User: The target is DNA-directed RNA polymerase subunit H.

Target sequence: MHVLQPKHVKLKEDEAVKLLEKYNIIKEQLPRIKTSDPAIADLGIKKGDVIKILRKDEAGSEKEYFRVIV

Starting nanobody, numbered sequentially along the chain: QVQLAESGGGLVQAGGSLRLSCAASGRTFSNMDQGWFRQAPGKERDFVAGIDGKGGNIYYADSVKGRFTITRDNYKNTLYLQMDSLKPEDTAVYYCKGETFNLREIVLERVWGQGTLVTVSS

The predicted pose of the binder on its target:
């Protein structure tokens, strides 16, 4: 896979907890992503895991999106 | 699109002072976390000082506590770092960072300045 696909990273449980606490949100507020998605198939994921998606836009701004596995 | 521009770096003798500025241009995010980082040659970028956006809490790396002061002027969209009692170990490229969390889209956006060199001579 080699054309402009964003990087996906599984958060450790403590990292996910810190993220949610810092921004005062809960997992139910996260957009969902299914285990069948090809971008995350190799990450060893389970339902309830939080995925970070790294994107860099054309202006050089770095964006991190968060999803919960369902 | 937000851009950050640092200024105020230069050459200074040990024991001296410098004030760094970081001007934000473009649309300003409310609740933006802002901070200063530094990178010495051959080393990773290290945290120096930060202000969180929500509570305005201020944090310093242990190596700079009592010598550096971070401030923010929200009216001017400018972050400052007052550096006093400078040491040769403070020599580095200093970077400004802005970070904001968009609760509607659940996205963390991060932007860095291009850096300003601070050289502290003995």
């Amino acid at each position: 896979m080699h054309v402009l696909q964003p990087k996906h990273v599984k958060l450790k449980e403590d990292e996910a907890v810190k993220l949610l606490e810092k921004y005062n949100i809960i997992k139910e507020q996260l957009p969902r992503i299914k285990t069948s998605d090809p971008a995350i198939a190799d990450l060893g994921i389970k339902k309830g895991d939080v995925i970070k998606i790294l994107r860099k836009d054309e202006a050089g701004s770095e964006k991190e999106y968060f999803r919960v596995i369902v | 699109q937000v851009q950050l521009a640092e200024s105020g770096g230069g050459l200074v003798q040990a024991g001296g002072s410098l004030r760094l500025s970081c001007a934000a241009s473009g649309r300003t995010f409310s609740n933006m976390d802002q901070g200063w980082f530094r990178q010495a040659p051959g080393k990773e970028r290290d945290f120096v000082a930060g202000i969180d956006g929500k509570g305005g809490n201020i944090y310093y790396a242990d190596s700079v506590k009592g010598r550096f002061t971070i401030t923010r002027d929200n009216y001017k969209n400018t972050l400052y770092l007052q550096m006093d009692s400078l040491k040769p170990e403070d020599t580095a490229v200093y970077y400004c960072k802005g970070e904001t969390f968009n609760l509607r889209e659940i996205v963390l956006e991060r932007v860095w300045g291009q850096g300003t060199l601070v050289t502290v001579s003995s």

Model: The structures and outcomes that follow are a model's predictions, plausible but never measured.

User: The binder's D33, in CDR1, forms a salt bridge with target K22, and its F101, in CDR3, rests against target Y23, I25 and F66. After D33→K + F101→Y, does it bind more or less avidly?

Model: Far less avidly, the model suggests, and no reliable pose emerges. Lysine would face another positive charge, while tyrosine brings a hydroxyl into a greasy patch. Either could be responsible. The starting design stays.

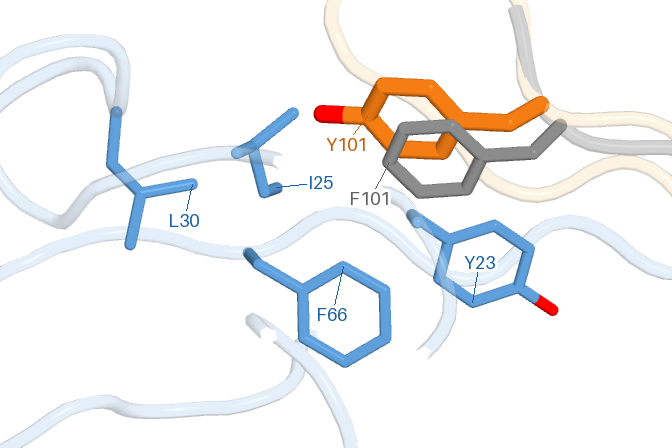
F101→Y near target Y23, I25, L30 and F66, with the old side chain gray, the new one orange and target residues blue. Each close-up shows one of several predicted models, with close polar atoms joined by dashes; a bond that most other predictions lack is treated as absent in the text.

User: Also in CDR3, I106 touches the target's loop residue P31. Would ordering F101→W + I106→L give me a better binder than I have now?

Model: No, a much worse one is predicted, with no dependable placement on the target. Tryptophan may be too bulky for the space F101 fills, though the leucine could contribute too.

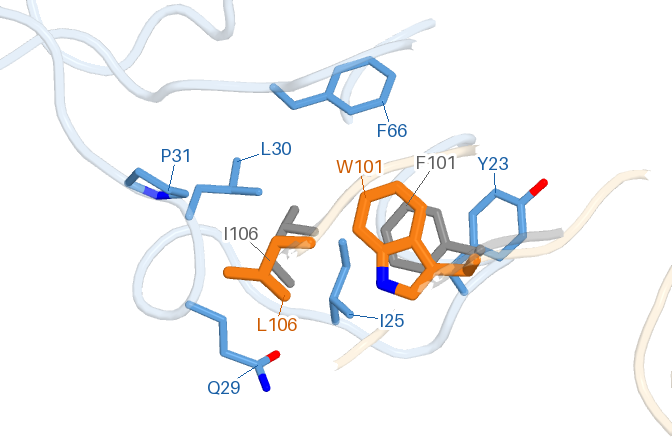
F101→W + I106→L beside target Y23, I25, P31 and F66.

User: The binder's L108 lies against target E64, and their backbones share a hydrogen bond. Does I106→F + L108→R make this a weaker binder?

Model: No, a stronger one in the model, and it becomes the best design so far. F106 spreads across target I25, Q29, L30 and P31 and makes a backbone hydrogen bond with F66. R108 keeps its backbone bond, lies along target Y23, E64 and F66, and forms a salt bridge with E64, although it nears the positive K52. Broader packing and charge pairing may both help.

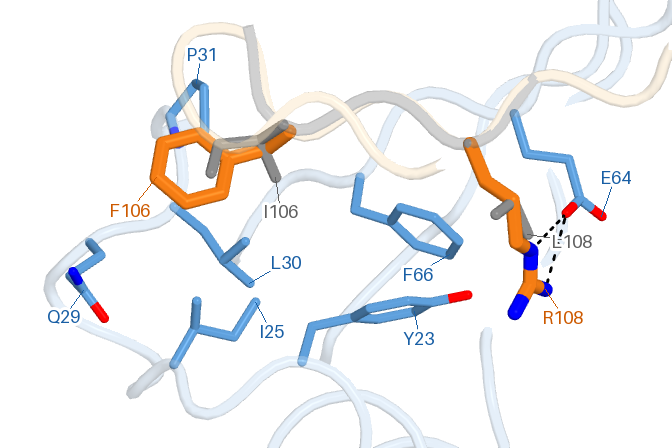
I106→F + L108→R among target Y23, I25, Q29, L30, P31, E64 and F66.

User: In that design, the binder's R108 pairs with target E64, and R110 makes a backbone hydrogen bond with target E62. Assess whether R108→W + R110→H damages binding.

Model: It does; predicted binding suffers badly, leaving no trustworthy pose. Tryptophan cannot form the salt bridge and may fit poorly where a flexible chain lay, but its effect cannot be separated from the histidine's.

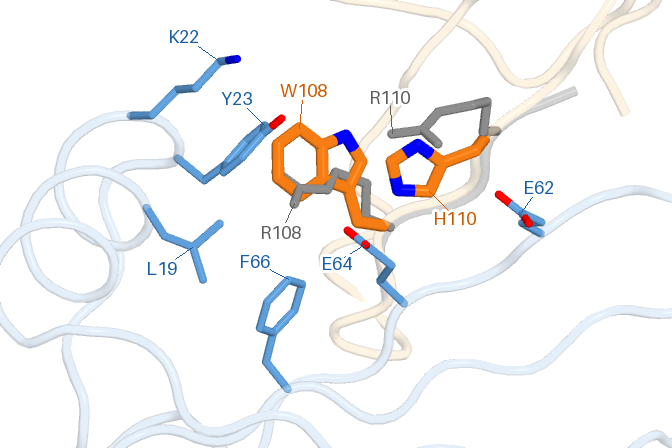
R108→W + R110→H near target Y23, E62, E64 and F66.

User: L103, in the binder's CDR3, only grazes target Y23 and I25. Would L103→Y + R110→T strengthen the grip?

Model: Yes, it is predicted to, and both substitutions carry forward. Y103 settles against target Y23 and I25 and hydrogen-bonds to the backbone of Y23. T110 keeps the backbone bond with target E62, which needs no arginine. The binder's R108 now sits near the positive target K22. Tyrosine's fuller contact is a plausible source of the gain, though neither substitution appears alone.

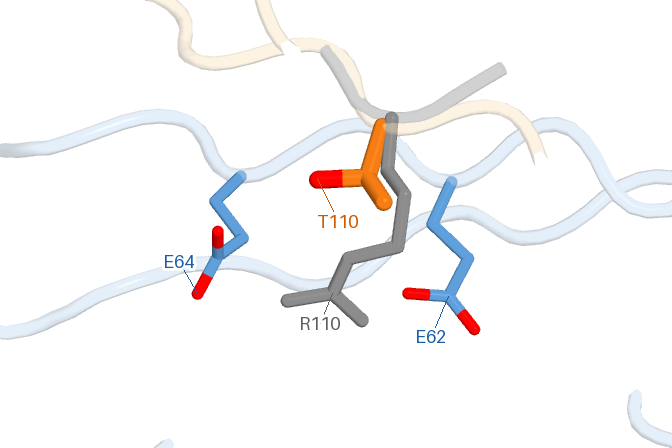
R110→T beside target E62 and E64.

User: The binder's F101 still rests on target Y23, I25 and F66, and R108 now hydrogen-bonds to Y23 besides pairing with E64. After F101→I + R108→D, is binding more or less avid?

Model: Much less avid, by prediction, and the model cannot settle on a pose. Isoleucine lacks the ring's broad face, and aspartate would put a negative charge beside target E64. Both are plausible liabilities.

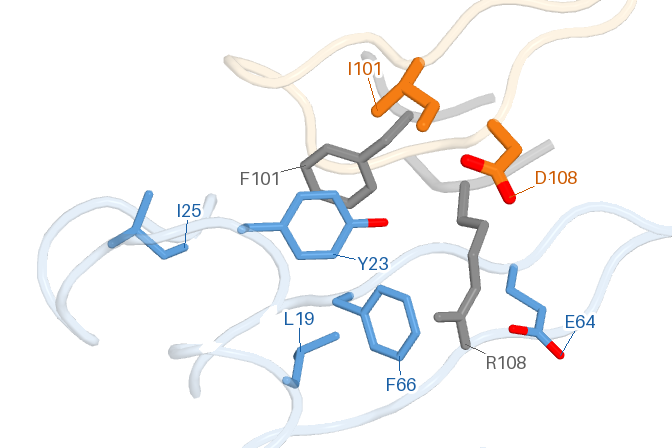
F101→I + R108→D near target Y23, I25, E64 and F66.

User: The binder's E109 hydrogen-bonds to target S61 and leans on K63. Would ordering E109→T give me a better binder?

Model: Yes, a better one is expected, and this is now the best design so far. T109 trades those contacts for a hydrogen bond with target K63. Threonine suits extended backbones like this stretch along the target's strand, and it removes a negative charge near the acidic E62 and E64. Either feature might explain the gain.

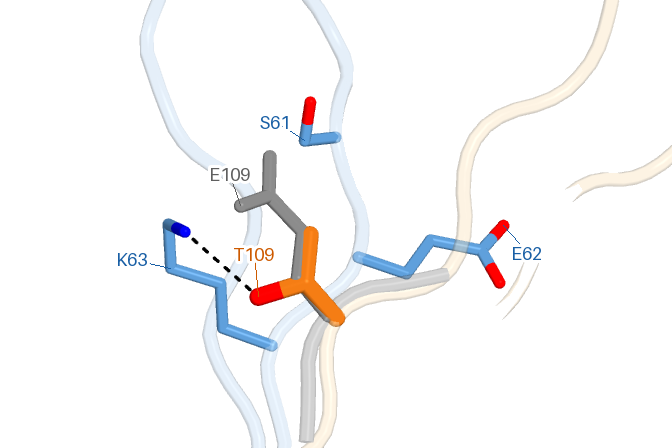
E109→T beside target S61, E62 and K63.

User: G53 and I58, in the binder's CDR2, have no lasting contact with the target. Does G53→A + I58→T weaken binding?

Model: No, computed binding is essentially unchanged. Neither new residue engages the target, which probably explains the indifference. The pair is not kept.

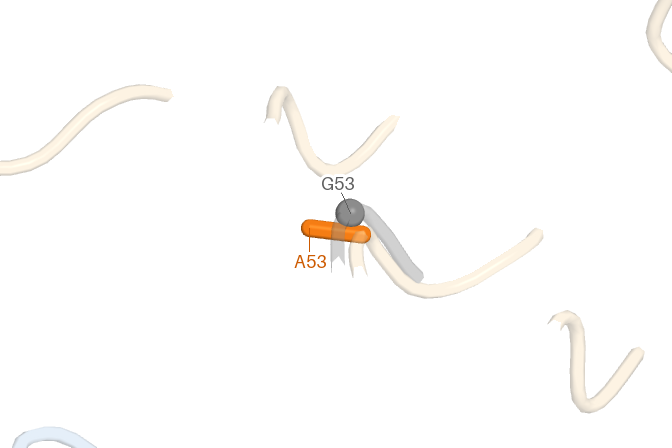
G53→A, with no target residue close enough to be drawn.

User: The binder's D52, also in CDR2, likewise makes no steady contact. Assess whether D52→T + G53→A damages binding.

Model: It doesn't; binding is stable in the prediction. Neither new residue reaches the target. The binder's D33 loses its salt bridge with target K22, suggesting that this particular pairing is dispensable. The best design so far stays as it is.

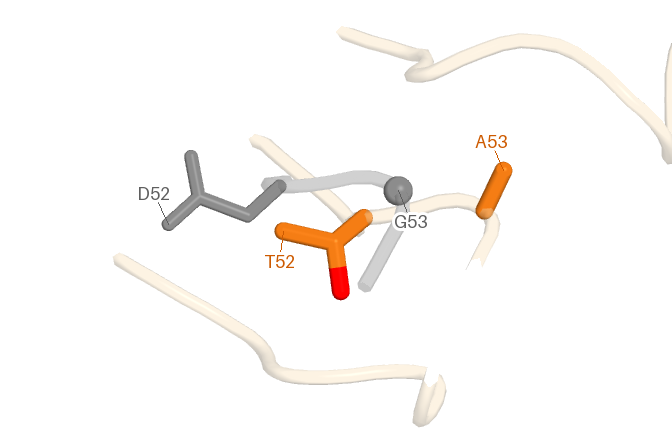
D52→T + G53→A, with no target residue near enough to show.

User: The binder's F101 and Y103 both lie on target Y23 and I25, with Y103 also bonded to the Y23 backbone. Would F101→D + Y103→R strengthen the grip?

Model: No, the predicted grip weakens drastically, and no convincing pose remains. Replacing both rings with charged groups probably strips away hydrophobic packing, and charges are costly to bury against such a surface.

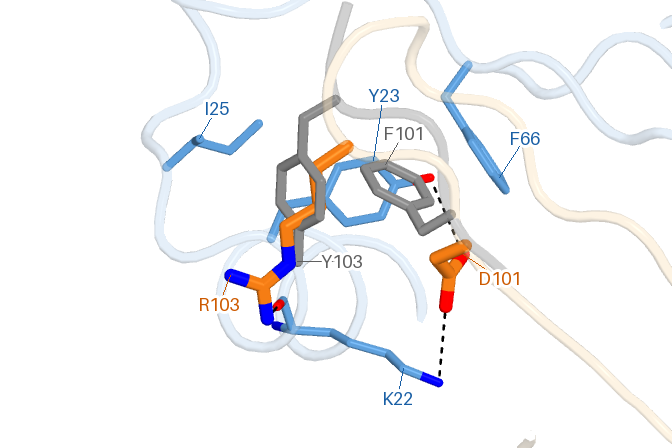
F101→D + Y103→R near target K22, Y23, I25 and F66.

User: The binder's R108 holds target Y23, E64 and F66, while T109 bonds to target K63. After R108→D + T109→E, does it bind more or less avidly?

Model: Far less avidly, it seems from the model, which finds no credible pose. Adjacent acids would probably be repelled by target E62 and E64. Restoring glutamate undoes an earlier gain, but designs carrying it did have a pose, so the aspartate is the stronger suspect.

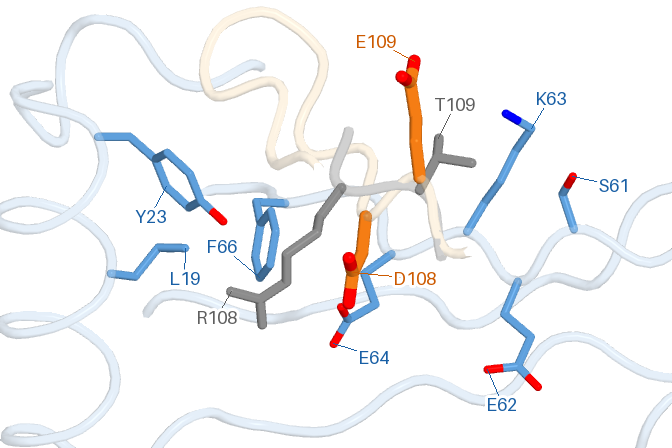
R108→D + T109→E laid onto the earlier design's pose, near target S61, E62, K63, E64 and F66.

User: Take the binder's Y103, on target Y23 and I25, and R108, paired with target E64. Would ordering Y103→W + R108→L give me a better binder?

Model: No, a worse one, the model says. W103 keeps its packing and hydrogen bond with target Y23 but leaves I25. L108 keeps the backbone bond and still touches target E64 and F66, but loses the salt bridge and the hydrogen bond to Y23. The binder's E99 also parts from target K22. Packing alone may be unable to replace arginine's polar contacts, though tryptophan could share the blame.

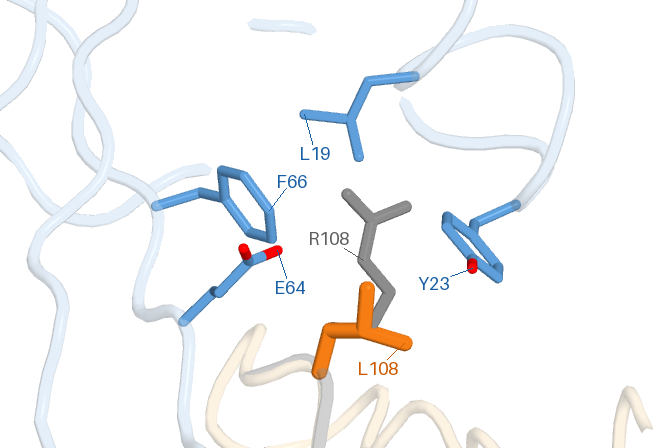
R108→L beside target L19, Y23, E64 and F66.

User: E99, in the binder's CDR3, forms a salt bridge with K22 on the target's helix. Does E99→F make this a weaker binder?

Model: Yes, weaker as modelled. F99 merely brushes target E64, so a charge pair is exchanged for almost no packing. The binder's D52 picks up a salt bridge with target K22, but apparently that does not compensate.

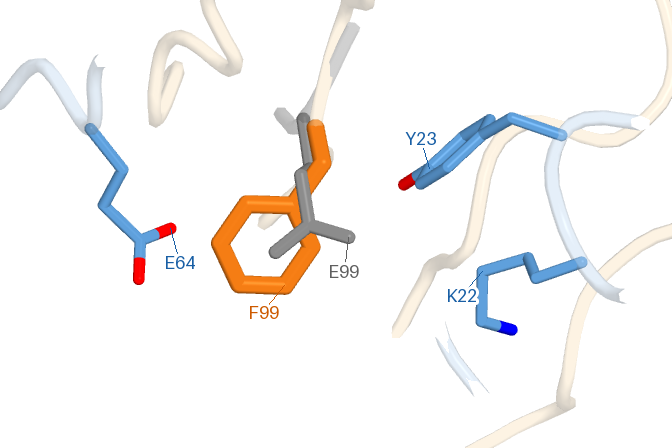
E99→F near target K22, Y23 and E64.

User: The binder's R108 combines packing, hydrogen bonds and a salt bridge at target Y23, E64 and F66. Assess whether R108→Q damages binding.

Model: It does; predicted binding suffers. Q108 hydrogen-bonds to target Y23 and E64 and keeps the backbone bond, but the salt bridge and packing go, and the binder's F101 slips off target I25. This lone substitution suggests that hydrogen bonds are not enough here, and that arginine's charge and length matter.

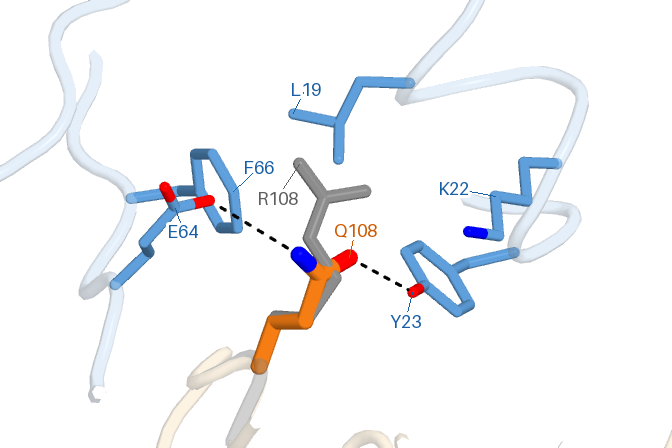
R108→Q among target K22, Y23, E64 and F66.

User: The binder's F101 spans target Y23, I25 and F66, with Y103 alongside bonding to the Y23 backbone. Would F101→I + Y103→W strengthen the grip?

Model: No, it weakens the computed grip sharply. I101 reaches only target Y23, and W103 lies on Y23 and I25 without the hydrogen bond. The binder's E99 leaves target K22 and approaches the negative E64, while R108 nears the positive target K52. A larger ring at 103 apparently cannot make up for a smaller residue at 101.

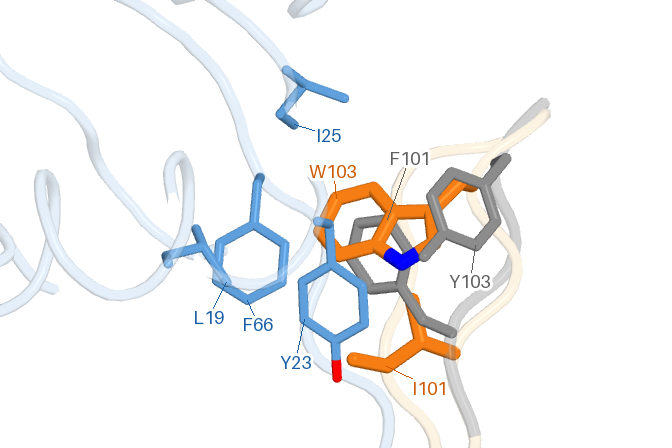
F101→I + Y103→W near target L19, Y23, I25 and F66.

User: The binder's F106 covers target I25, Q29, L30 and P31 and bonds to the F66 backbone, while V107 rests on target K63 and Y65. After F106→P + V107→F, is binding more or less avid?

Model: Less avid, the prediction indicates. P106 touches only target L30 and P31 and loses the backbone bond, perhaps because proline has no amide hydrogen to donate. F107 finds the same partners as valine. The binder's R108 and T109 also lose their hydrogen bonds to target Y23 and K63, respectively, so the disturbance seems to spread along CDR3.

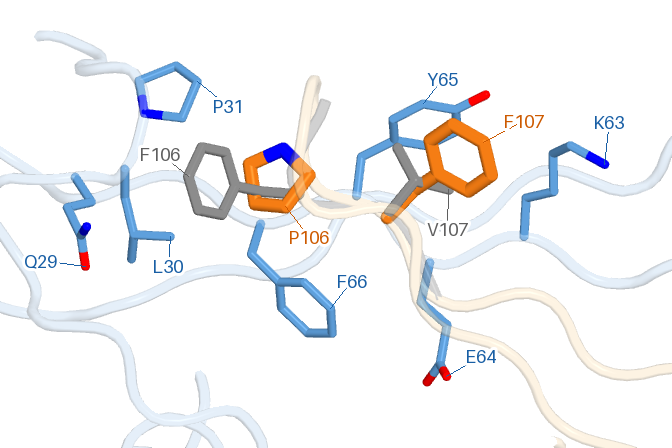
F106→P + V107→F near target Q29, L30, P31, K63, Y65 and F66.

User: Would ordering F101→V alone, replacing the ring that sits on target Y23, I25 and F66, give me a better binder?

Model: No, a far worse one is predicted. V101 retains only target Y23. The binder's Y103 and R108 lose their hydrogen bonds to Y23, E99 loses its bridge to target K22, and R108 nears target K52. With nothing else substituted, this suggests that phenylalanine both fills the patch and holds its neighbours in position.

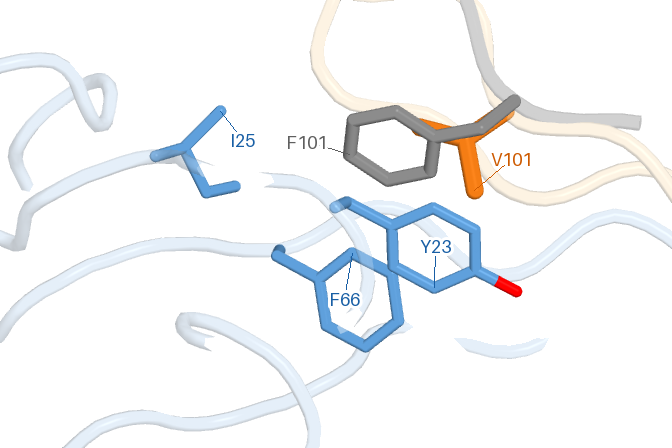
F101→V beside target Y23, I25 and F66.

User: Which design is best overall, and what does this target want?

Model: The best carries L103→Y + I106→F + L108→R + E109→T + R110→T. It is predicted to bind far better than the starting nanobody, with a confidently modelled interface.

Its sequence: QVQLAESGGGLVQAGGSLRLSCAASGRTFSNMDQGWFRQAPGKERDFVAGIDGKGGNIYYADSVKGRFTITRDNYKNTLYLQMDSLKPEDTAVYYCKGETFNYREFVRTTVWGQGTLVTVSS

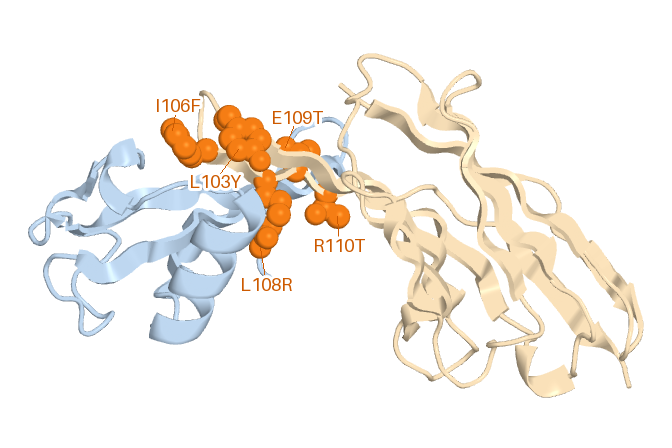
The whole final complex, with the target pale blue, the binder pale orange and side chains that differ from the start as orange spheres.

The predictions favor a CDR3 that covers the target's hydrophobic patch with rings and runs along its strand through backbone hydrogen bonds to E62, E64 and F66. Phenylalanine at binder position 101 looks central, against target Y23, I25 and F66. Tyrosine at 103 and phenylalanine at 106 extend that cover toward the target's Y23 backbone and P31 loop, though each arrived with another substitution.

Along the strand, the model prefers arginine at binder position 108 to pair with target E64 and threonine at 109 to bond with target K63. Valine suffices at 107 and threonine at 110. Glutamate at 99 suits target K22, while the CDR2 substitutions tried make little difference.

The predictions argue against replacing the binder's F101, since every candidate that does so fares far worse, and against removing the charge at 99 or 108. They also discourage acids at 108 and 109 and, less certainly because they only came in pairs, tryptophan at 103 and proline at 106.